# Designing a minibinder against an algal leucine-rich repeat

The target is the leucine-rich repeat region of a disease resistance R13L4/SHOC-2-like protein from the alga Emiliania huxleyi. The site runs across its repeating strands and neighbouring loops, where tyrosines, isoleucines and histidines lie among charged side chains.

Target: LERLELQYNSISGTVPPDTSKLSQLDRLYLNGNSISGTIPAETSKLSQLKILDLHDNSISGTIPPDTGKLSQLTYLILHSNPISGTIPPDMGKLSQLGTLSLHDDLISGTIPAETSKLSQLKILELHGNSISGTVPAETSKLSQLKILELNGNSISGTIPAETSKLSQLKILELHDNSISGTVPPDTGKLSQLDRLYLNGN

The binder is a helical protein of 75 residues that meets this surface with its second and third helices and the loop between them.

Starting design: MSETEKEIREAFQEVADDSLDSGMDLEEIKRRFDKLEFKFDKKYRDSDEFIDILFEIYAEEMHEVRHRLRERENQ

The two are predicted to dock like this:
């Protein structure tokens, strides 16, 4: 079995740890259900997994640190759950990751500098959490990033000058945080940027 | 490929327009977007390129929805 597609049903219960025995699984869609419990640590054993989509459930607990072992993962979609804790630094090991969507969860802590290792990342959605600290200057290393949404958190500090290096960026949302200082002078170099929202800071 | 991208984007734009005209909130619009995402993922699932396009269009059109909801609040 390579694909498990159960999205948009009325499934309840939990994600079974024995899901990890589906060793050929490359796509797991459980989004849009009433699933509870936590993400099993055994999920990291799904070595072929490219898509993990659990959004819009009642999943709690934390993101397992061993999630970084999913070396083939391209899409990690966990938003709209009561998932808490922090973003594990080992997420930076997901060298194939193109989309990380954790928005509207209960995530706290800071954005790990290790996220800069996600060289294939195109979409980073962290909005609607309790994330603190600053926008890491290392974020500028995400040369393929098109969408960065950090709005609705407790992020502080200034917008890094290096943000102007994100030449592919189309959407940057930083509103509703505690960001201060000025817009970096070289922000005009972001020729593909459609909109910049800084209100509520 | 460009025709497929156009099909997907126009479908999301149509759902966004219909939903906003009906006064729907963000949560209901997200649910409708998720159903449309599923439809296209099933239709084009055997191509990783289409998955990238689909996720990008979803995010871009939802960004526009959030903008239009802010404008509605300011009126």
């Amino acid at each position: 079995l390579e694909r498990l597609e159960l999205q948009y049903n009325s499934i309840s219960g939990t994600v079974p740890p024995d899901t990890s025995k589906l060793s050929q699984l490359d796509r797991l869609y459980l989004n849009g259900n009433s699933i509870s419990g936590t993400i099993p640590a055994e999920t990291s054993k799904l070595s072929q997994l490219k898509i993990l989509d659990l959004h819009d459930n009642s999943i709690s607990g934390t993101i397992p640190p061993d999630t970084g072992k999913l070396s083939q993962l391209t899409y990690l979609i966990l938003h709209s759950n009561p998932i808490s804790g922090t973003i594990p630094p080992d997420m930076g090991k997901l060298s194939q990751l193109g989309t990380l969507s954790l928005h509207d969860d209960l995530i706290s802590g800071t954005i790990p500098a290790e996220t800069s290792k996600l060289s294939q990342l195109k979409i980073l959605e962290l909005h609607g959490n309790s994330i603190s600290g600053t926008v890491p200057a290392e974020t500028s290393k995400l040369s393929q990033l098109k969408i960065l949404e950090l709005n609705g958190n407790s992020i502080s500090g200034t917008i890094p000058a290096e943000t102007s290096k994100l030449s592919q960026l189309k959407i940057l949302e930083l509103h509703d945080n505690s960001i201060s200082g000025t817009v970096p002078p070289d922000t005009g170099k972001l020729s593909q940027l459609d909109r910049l929202y800084l209100n509520g800071n | 490929m460009s025709e497929t991208e156009k099909e997907i984007r126009e479908a999301f734009q149509e759902v966004a327009d219909d939903s906003l005209d009906s006064g729907m909130d963000l949560e209901e619009i997200k649910r409708r977007f998720d159903k449309l995402e599923f439809k296209f993922d099933k239709k084009y699932r055997d191509s990783d390129e289409f998955i990238d396009i689909l996720f990008e269009i979803y995010a871009e059109e939802m960004h526009e929805v959030r903008h239009r909801l802010r404008e509605r609040e300011n009126q």

Every structure and binding outcome here is a computational prediction, not a measurement. Each round mutates the working design, the best binder so far, and is judged against it.

## Round 1: Asp60 and Asn67

Q: Up, down or flat: binding with aspartate in place of Glu60 and asparagine in place of His67?

A: Down, in the prediction. On helix 3, Asp60 keeps the salt bridge to target Lys170. Asn67 still hydrogen-bonds to target Tyr197 but loses histidine's packing against target Arg195. Binder Lys30 and Phe55 also lose contacts, so the cause is uncertain.

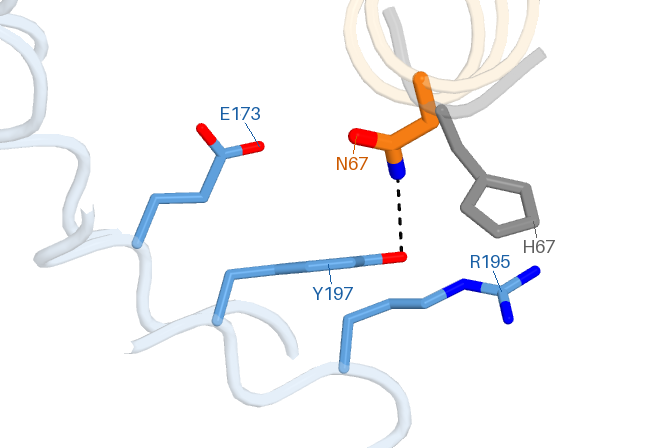
Asparagine in place of His67 near target Glu173, Arg195 and Tyr197, with the old side chain gray, the new orange and the target's residues blue. The close-ups each come from a single predicted structure, whose polar contacts are dashed; the discussion ignores those that don't recur across predictions.

## Round 2: Glu45 and Leu63

Q: With glutamate in place of Arg45 and leucine in place of His63, is this a poorer binder?

A: No, it is predicted to be equivalent. In the loop, Glu45 turns a repulsion from target Arg3 into a salt bridge but gives up arginine's bonds to target Glu5 and Arg27. On helix 3, Leu63 keeps the packing on target Ile171 while losing target Glu173 and Tyr197. Gains and losses may cancel, and neither mutation is kept.

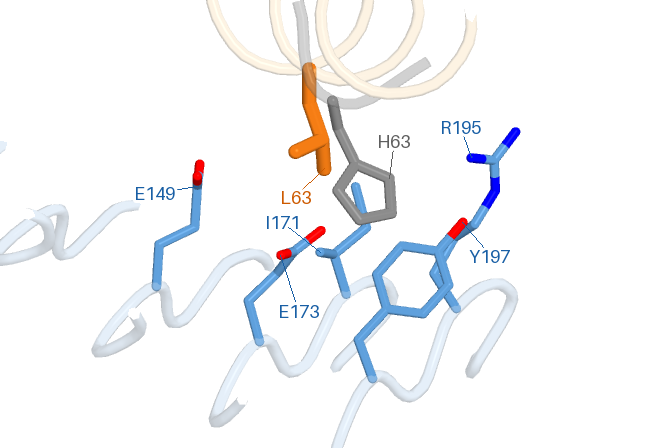
Leucine in place of His63, with target Glu149, Ile171, Glu173, Arg195 and Tyr197.

## Round 3: His42 and Pro45

Q: With histidine in place of Lys42 and proline in place of Arg45, binding stays about equal. True or false?

A: False; the variant is predicted to bind better. Lys42, on helix 2, only grazes target Glu5, whereas His42 hydrogen-bonds to it. Pro45 makes no lasting contact, but it removes a positive charge beside target Arg3 and may stiffen the loop. Farther away, binder Lys30 switches its salt bridge from target Asp104 to Asp56. Both mutations enter the working design.

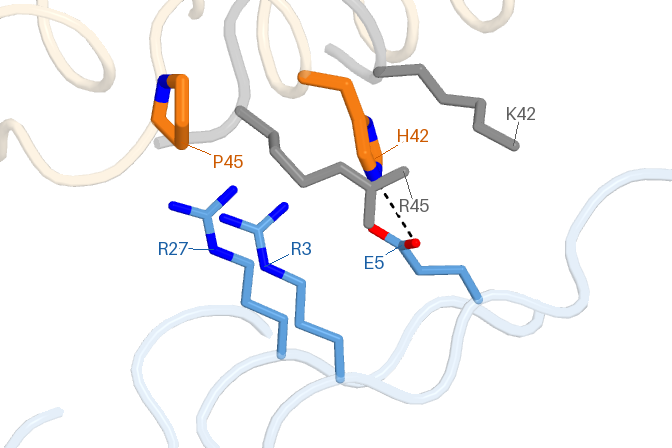
Proline in place of Arg45 and histidine in place of Lys42, with target Arg3, Glu5 and Arg27.

## Round 4: Ala45 and His66

Q: What would you expect from alanine in place of Pro45 and histidine in place of Arg66?

A: Expect weaker binding. Ala45 merely brushes target Arg3 and Arg27. On helix 3, Arg66 reaches target Glu149 with a salt bridge and His103 with a hydrogen bond, and the shorter histidine holds neither. That loss is a plausible cause, though a looser loop could contribute.

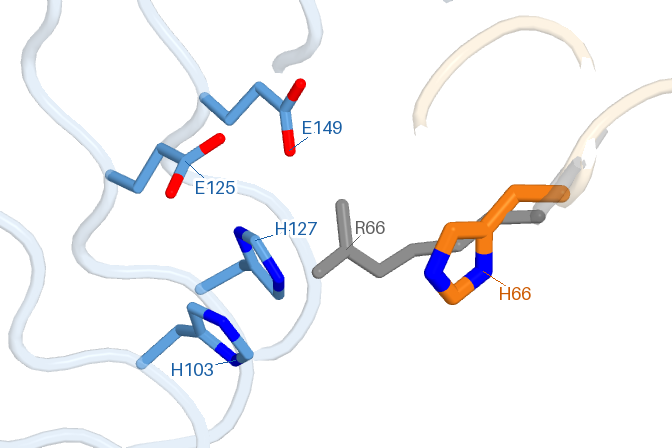
Histidine in place of Arg66, with target His103, Glu125, His127 and Glu149.

## Round 5: Gln38 and Tyr55

Q: Is binding lower or higher with glutamine in place of Phe38 and tyrosine in place of Phe55?

A: Neither; computed binding is essentially the same. On helix 2, Gln38 replaces packing against target Glu5 and Gln7 with hydrogen bonds, a reasonable exchange beside polar partners. On helix 3, Tyr55 stays against target Tyr75 but leaves target Ile51. The working design keeps both phenylalanines.

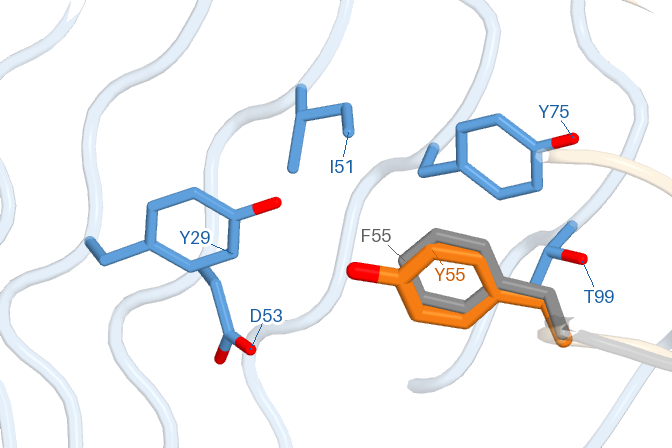
Tyrosine in place of Phe55, with target Tyr29, Ile51, Asp53, Tyr75 and Thr99.

## Round 6: Trp41 and Asn66

Q: Is binding diminished by tryptophan in place of Asp41 and asparagine in place of Arg66?

A: Yes, greatly diminished in the model. Trp41, on helix 2, rests on target Tyr29 but gives up salt bridges to target Arg3 and Arg27. Asn66 loses target Glu149 and His103, and binder Lys30 loses target Asp56 and Ser80. With losses along the whole interface, neither mutation can be singled out.

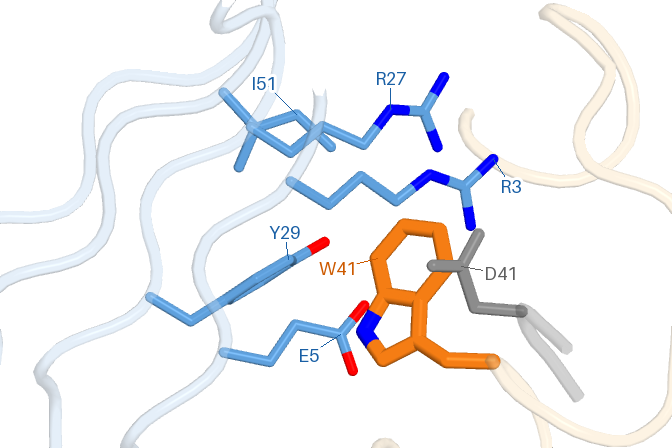
Tryptophan in place of Asp41, with target Arg3, Glu5, Arg27, Tyr29 and Ile51.

## Round 7: Glu41 and Met60

Q: Up, down or flat: binding with glutamate in place of Asp41 and methionine in place of Glu60?

A: Flat, as modelled. Glu41 keeps the bridge to target Arg27, loses Arg3 and hydrogen-bonds to target Tyr29. Met60 trades the bridge to target Lys170 for packing against that lysine and target Ile147 and Ile171. Nonpolar contact seems a fair substitute here, but the working design stays.

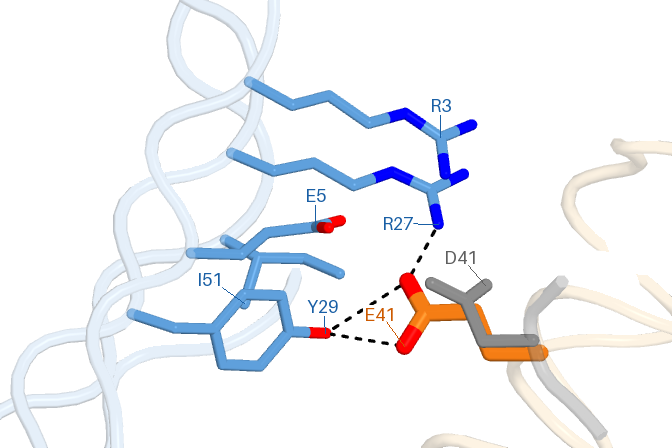
Glutamate in place of Asp41, with target Arg3, Glu5, Arg27, Tyr29 and Ile51.

## Round 8: His30 and Leu60

Q: Do histidine in place of Lys30 and leucine in place of Glu60 make a poorer binder?

A: No, an equivalent one by prediction. On helix 2, His30 gives up lysine's bonds to target Asp56 and Ser80 and makes only glancing contacts. Leu60 packs where methionine did. Either Lys30 contributes little or the packing offsets its loss. Neither mutation is carried forward.

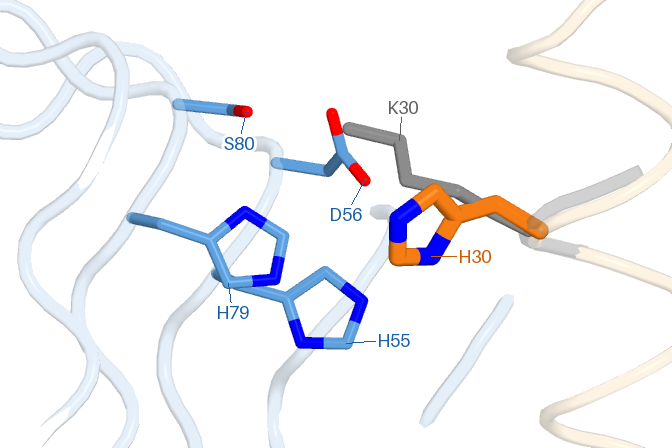
Histidine in place of Lys30, with target His55, Asp56, His79 and Ser80.

## Round 9: Met37 and Leu55

Q: With methionine in place of Glu37 and leucine in place of Phe55, binding stays about equal. True or false?

A: False; predicted binding is worse. Glu37, on helix 2, hardly reaches target Tyr29, and Met37 finds no stable partner. Leu55 keeps target Tyr75 but loses target Ile51. Tyrosine lost that same contact without an overall cost, so the contacts alone do not explain the drop.

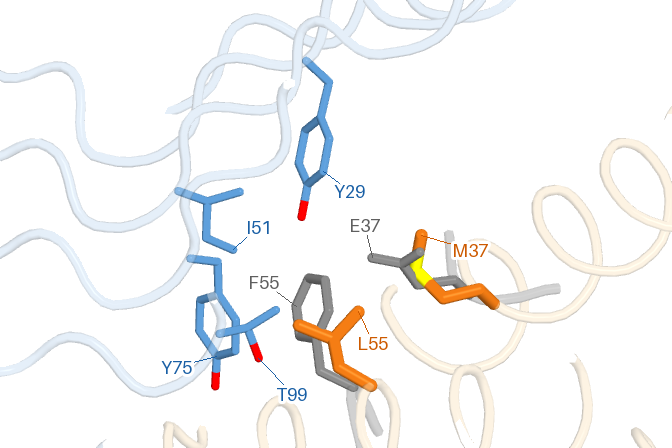
Leucine in place of Phe55 and methionine in place of Glu37, with target Tyr29, Ile51, Tyr75 and Thr99.

## Round 10: Leu34 and Asp51

Q: What would you expect from leucine in place of Asp34 and aspartate in place of the binder's Ile51?

A: Expect much weaker binding. Leu34, on helix 2, packs against target Tyr8 and His55, but its side chain cannot make aspartate's hydrogen bonds to them. Asp51, on helix 3, gains a bridge to target Arg27 yet sets a charge against target Tyr75, where shedding water is probably costly. Either mismatch could matter.

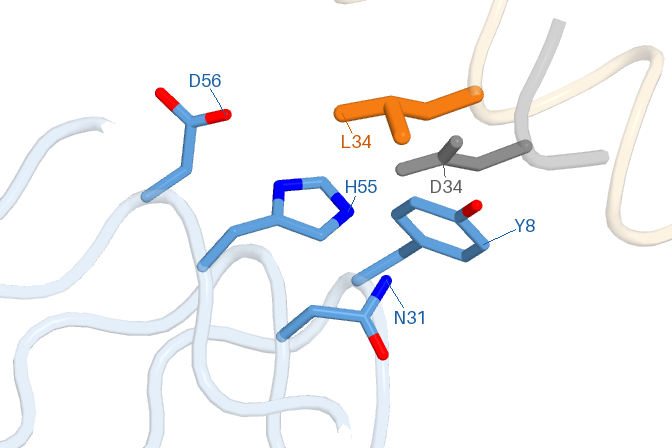
Leucine in place of Asp34, with target Tyr8, Asn31, His55 and Asp56.

## Round 11: Gln42 and Leu55

Q: Is binding lower or higher with glutamine in place of His42 and leucine in place of Phe55?

A: Far lower, by computation. Gln42 drops the hydrogen bond to target Glu5, and Leu55 again loses target Ile51. The fall exceeds that of round 9, which also carried Leu55, suggesting that His42 matters.

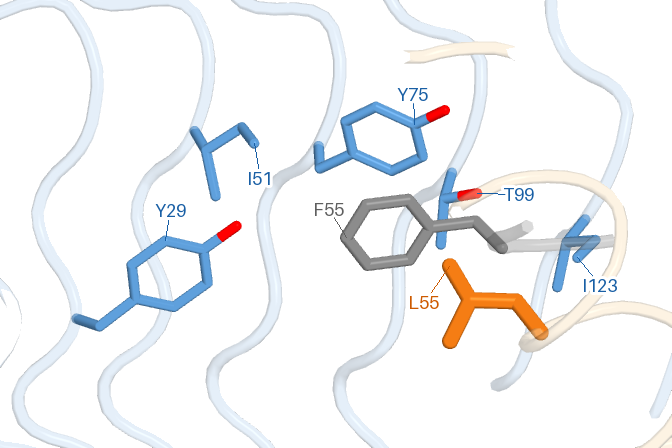
Leucine in place of Phe55, with target Tyr29, Ile51, Tyr75, Thr99 and Ile123.

## Round 12: Ile41 and Lys67

Q: Is binding diminished by isoleucine in place of Asp41 and lysine in place of His67?

A: Yes, the model shows it diminished. Ile41 forfeits the bridges to target Arg3 and Arg27, though it also removes a negative charge near target Glu5. Lys67 loses the hydrogen bond and packing with target Tyr197 and brings a positive charge near target Arg195, a likely repulsion.

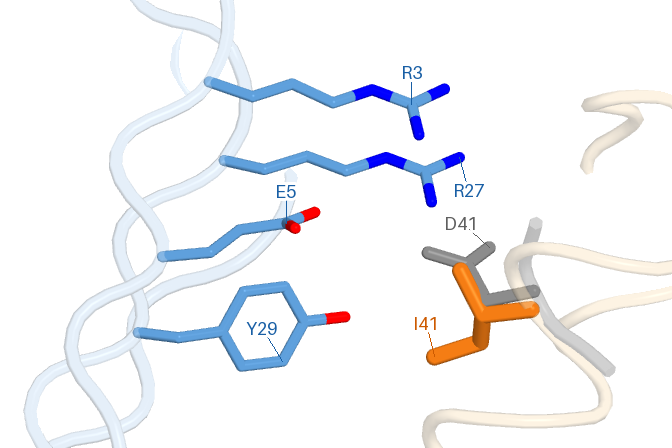
Isoleucine in place of Asp41, with target Arg3, Glu5, Arg27 and Tyr29.

## Round 13: Asp27 and Trp30

Q: Up, down or flat: binding with aspartate in place of Glu27 and tryptophan in place of Lys30?

A: Down, the prediction says. On helix 2, Asp27 withdraws from an unfavorable approach to target Asp56. Trp30 lies against target His79 and His103 instead of bonding to Asp56 and Ser80. Since His30 lost those bonds without a net penalty, tryptophan's bulk may suit this polar patch poorly.

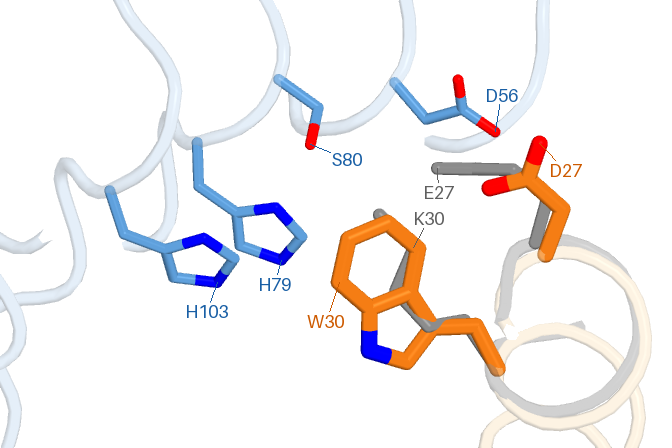
Tryptophan in place of Lys30 and aspartate in place of Glu27, with target Asp56, His79, Ser80 and His103.

## Round 14: Leu56 and His66

Q: Do leucine in place of Glu56 and histidine in place of Arg66 make a poorer binder?

A: Yes, a poorer one in the model. On helix 3, Leu56 packs against target Ile123 and Lys146 but sacrifices salt bridges to target Lys146 and Lys170. His66 again loses target Glu149 and His103. Each replacement of Arg66 has accompanied a decline, although always with a second mutation.

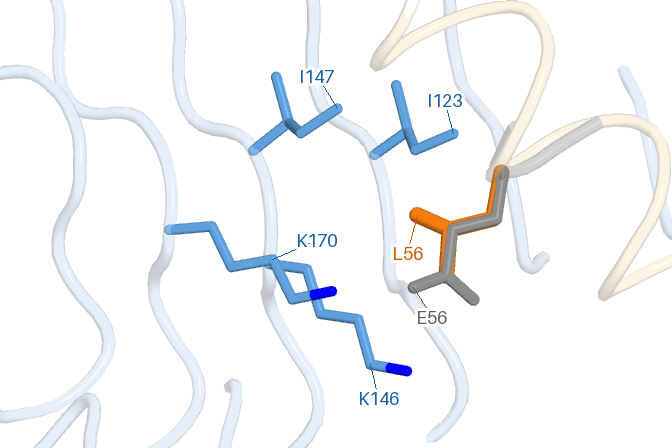
Leucine in place of Glu56, with target Ile123, Lys146, Ile147 and Lys170.

## Round 15: Lys27 and Glu30

Q: With lysine in place of Glu27 and glutamate in place of Lys30, binding stays about equal. True or false?

A: False; computed binding is better. Lys27 turns a repulsion from target Asp56 into a salt bridge, taking over from Lys30. Glu30 packs against target His55 and hydrogen-bonds to target His79, although it too lies near Asp56. The swap apparently keeps the charge pair while engaging the histidines, and both mutations join the working design.

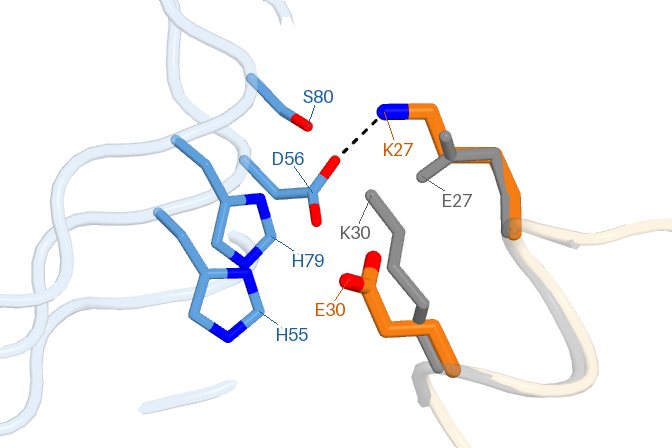
Glutamate in place of Lys30 and lysine in place of Glu27, with target His55, Asp56, His79 and Ser80.

## Round 16: Ile41 and Met55

Q: What would you expect from isoleucine in place of Asp41 and methionine in place of Phe55?

A: Expect roughly unchanged binding. Ile41 again loses the arginine bridges, and Met55 keeps target Tyr75 but not target Ile51 or Ile77. New contacts from binder Phe38 to target Gln7 and Tyr29, and from binder Asp46 to target Arg27, may compensate. Asp41 therefore looks replaceable, which casts suspicion on Lys67 in round 12. The working design stays.

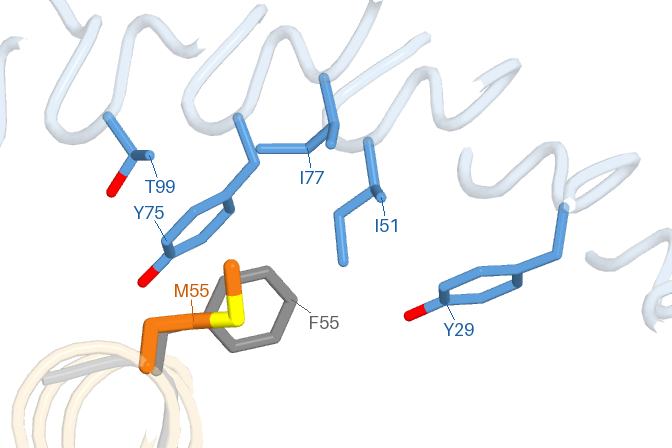
Methionine in place of Phe55, with target Tyr29, Ile51, Tyr75, Ile77 and Thr99.

## Round 17: Ile41 and His51

Q: Is binding lower or higher with isoleucine in place of Asp41 and histidine in place of the binder's Ile51?

A: Lower, as predicted. Ile41 only skims target Tyr29. His51 hydrogen-bonds to target Arg27 but loses isoleucine's packing against Arg27 and Tyr75. Because Ile41 was tolerated in round 16, the polar residue at 51 is the likelier cause.

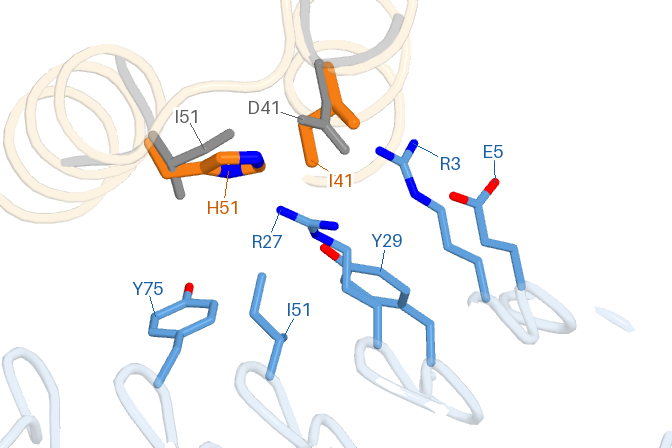
Histidine in place of binder Ile51 and isoleucine in place of Asp41, with target Arg3, Glu5, Arg27, Tyr29, Ile51 and Tyr75.

## What the target wants

The best design comes from round 15 and carries Lys27, Glu30, His42 and Pro45. It has a confidently modelled interface and is predicted to bind far better than the start.

Final design: MSETEKEIREAFQEVADDSLDSGMDLKEIERRFDKLEFKFDHKYPDSDEFIDILFEIYAEEMHEVRHRLRERENQ

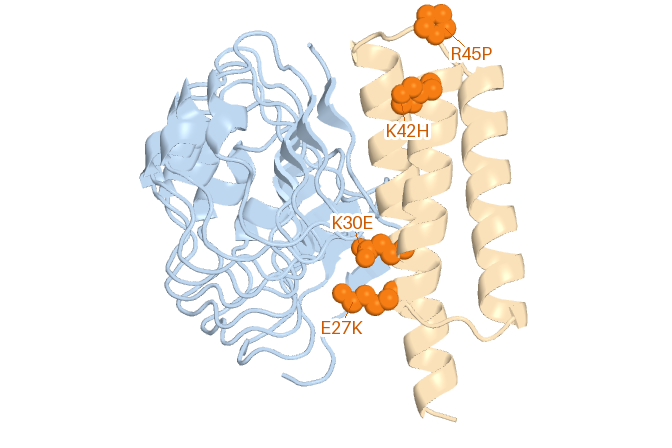
The final complex, target pale blue and binder pale orange, with side chains that differ from the start as orange spheres.

Mutations came in pairs, so preferences at single positions are inferences. On helix 2, the predictions favor polar partners: binder Lys27 for target Asp56, Glu30 for target His55 and His79, Asp34 for target Tyr8, Asn31 and His55, and His42 for target Glu5, followed by proline at loop position 45.

On helix 3, they favor nonpolar binder Ile51 and Phe55 against target Tyr75, Glu56 between target Lys146 and Lys170, the long, positive Arg66 for target Glu149, and His67 against target Tyr197. Binder Asp52 and Glu64 also bridge to target Lys122 and Arg195, but are untested.

There is some latitude in the binder: glutamine at 38, glutamate or isoleucine at 41, tyrosine or methionine at 55, methionine or leucine at 60, and leucine at 63 all appear in variants with unchanged predicted binding. The predictions argue against tryptophan at 30 or 41, leucine at 34, 55 or 56, glutamine at 42, polar residues at 51, shorter side chains at 66, and asparagine or lysine at 67.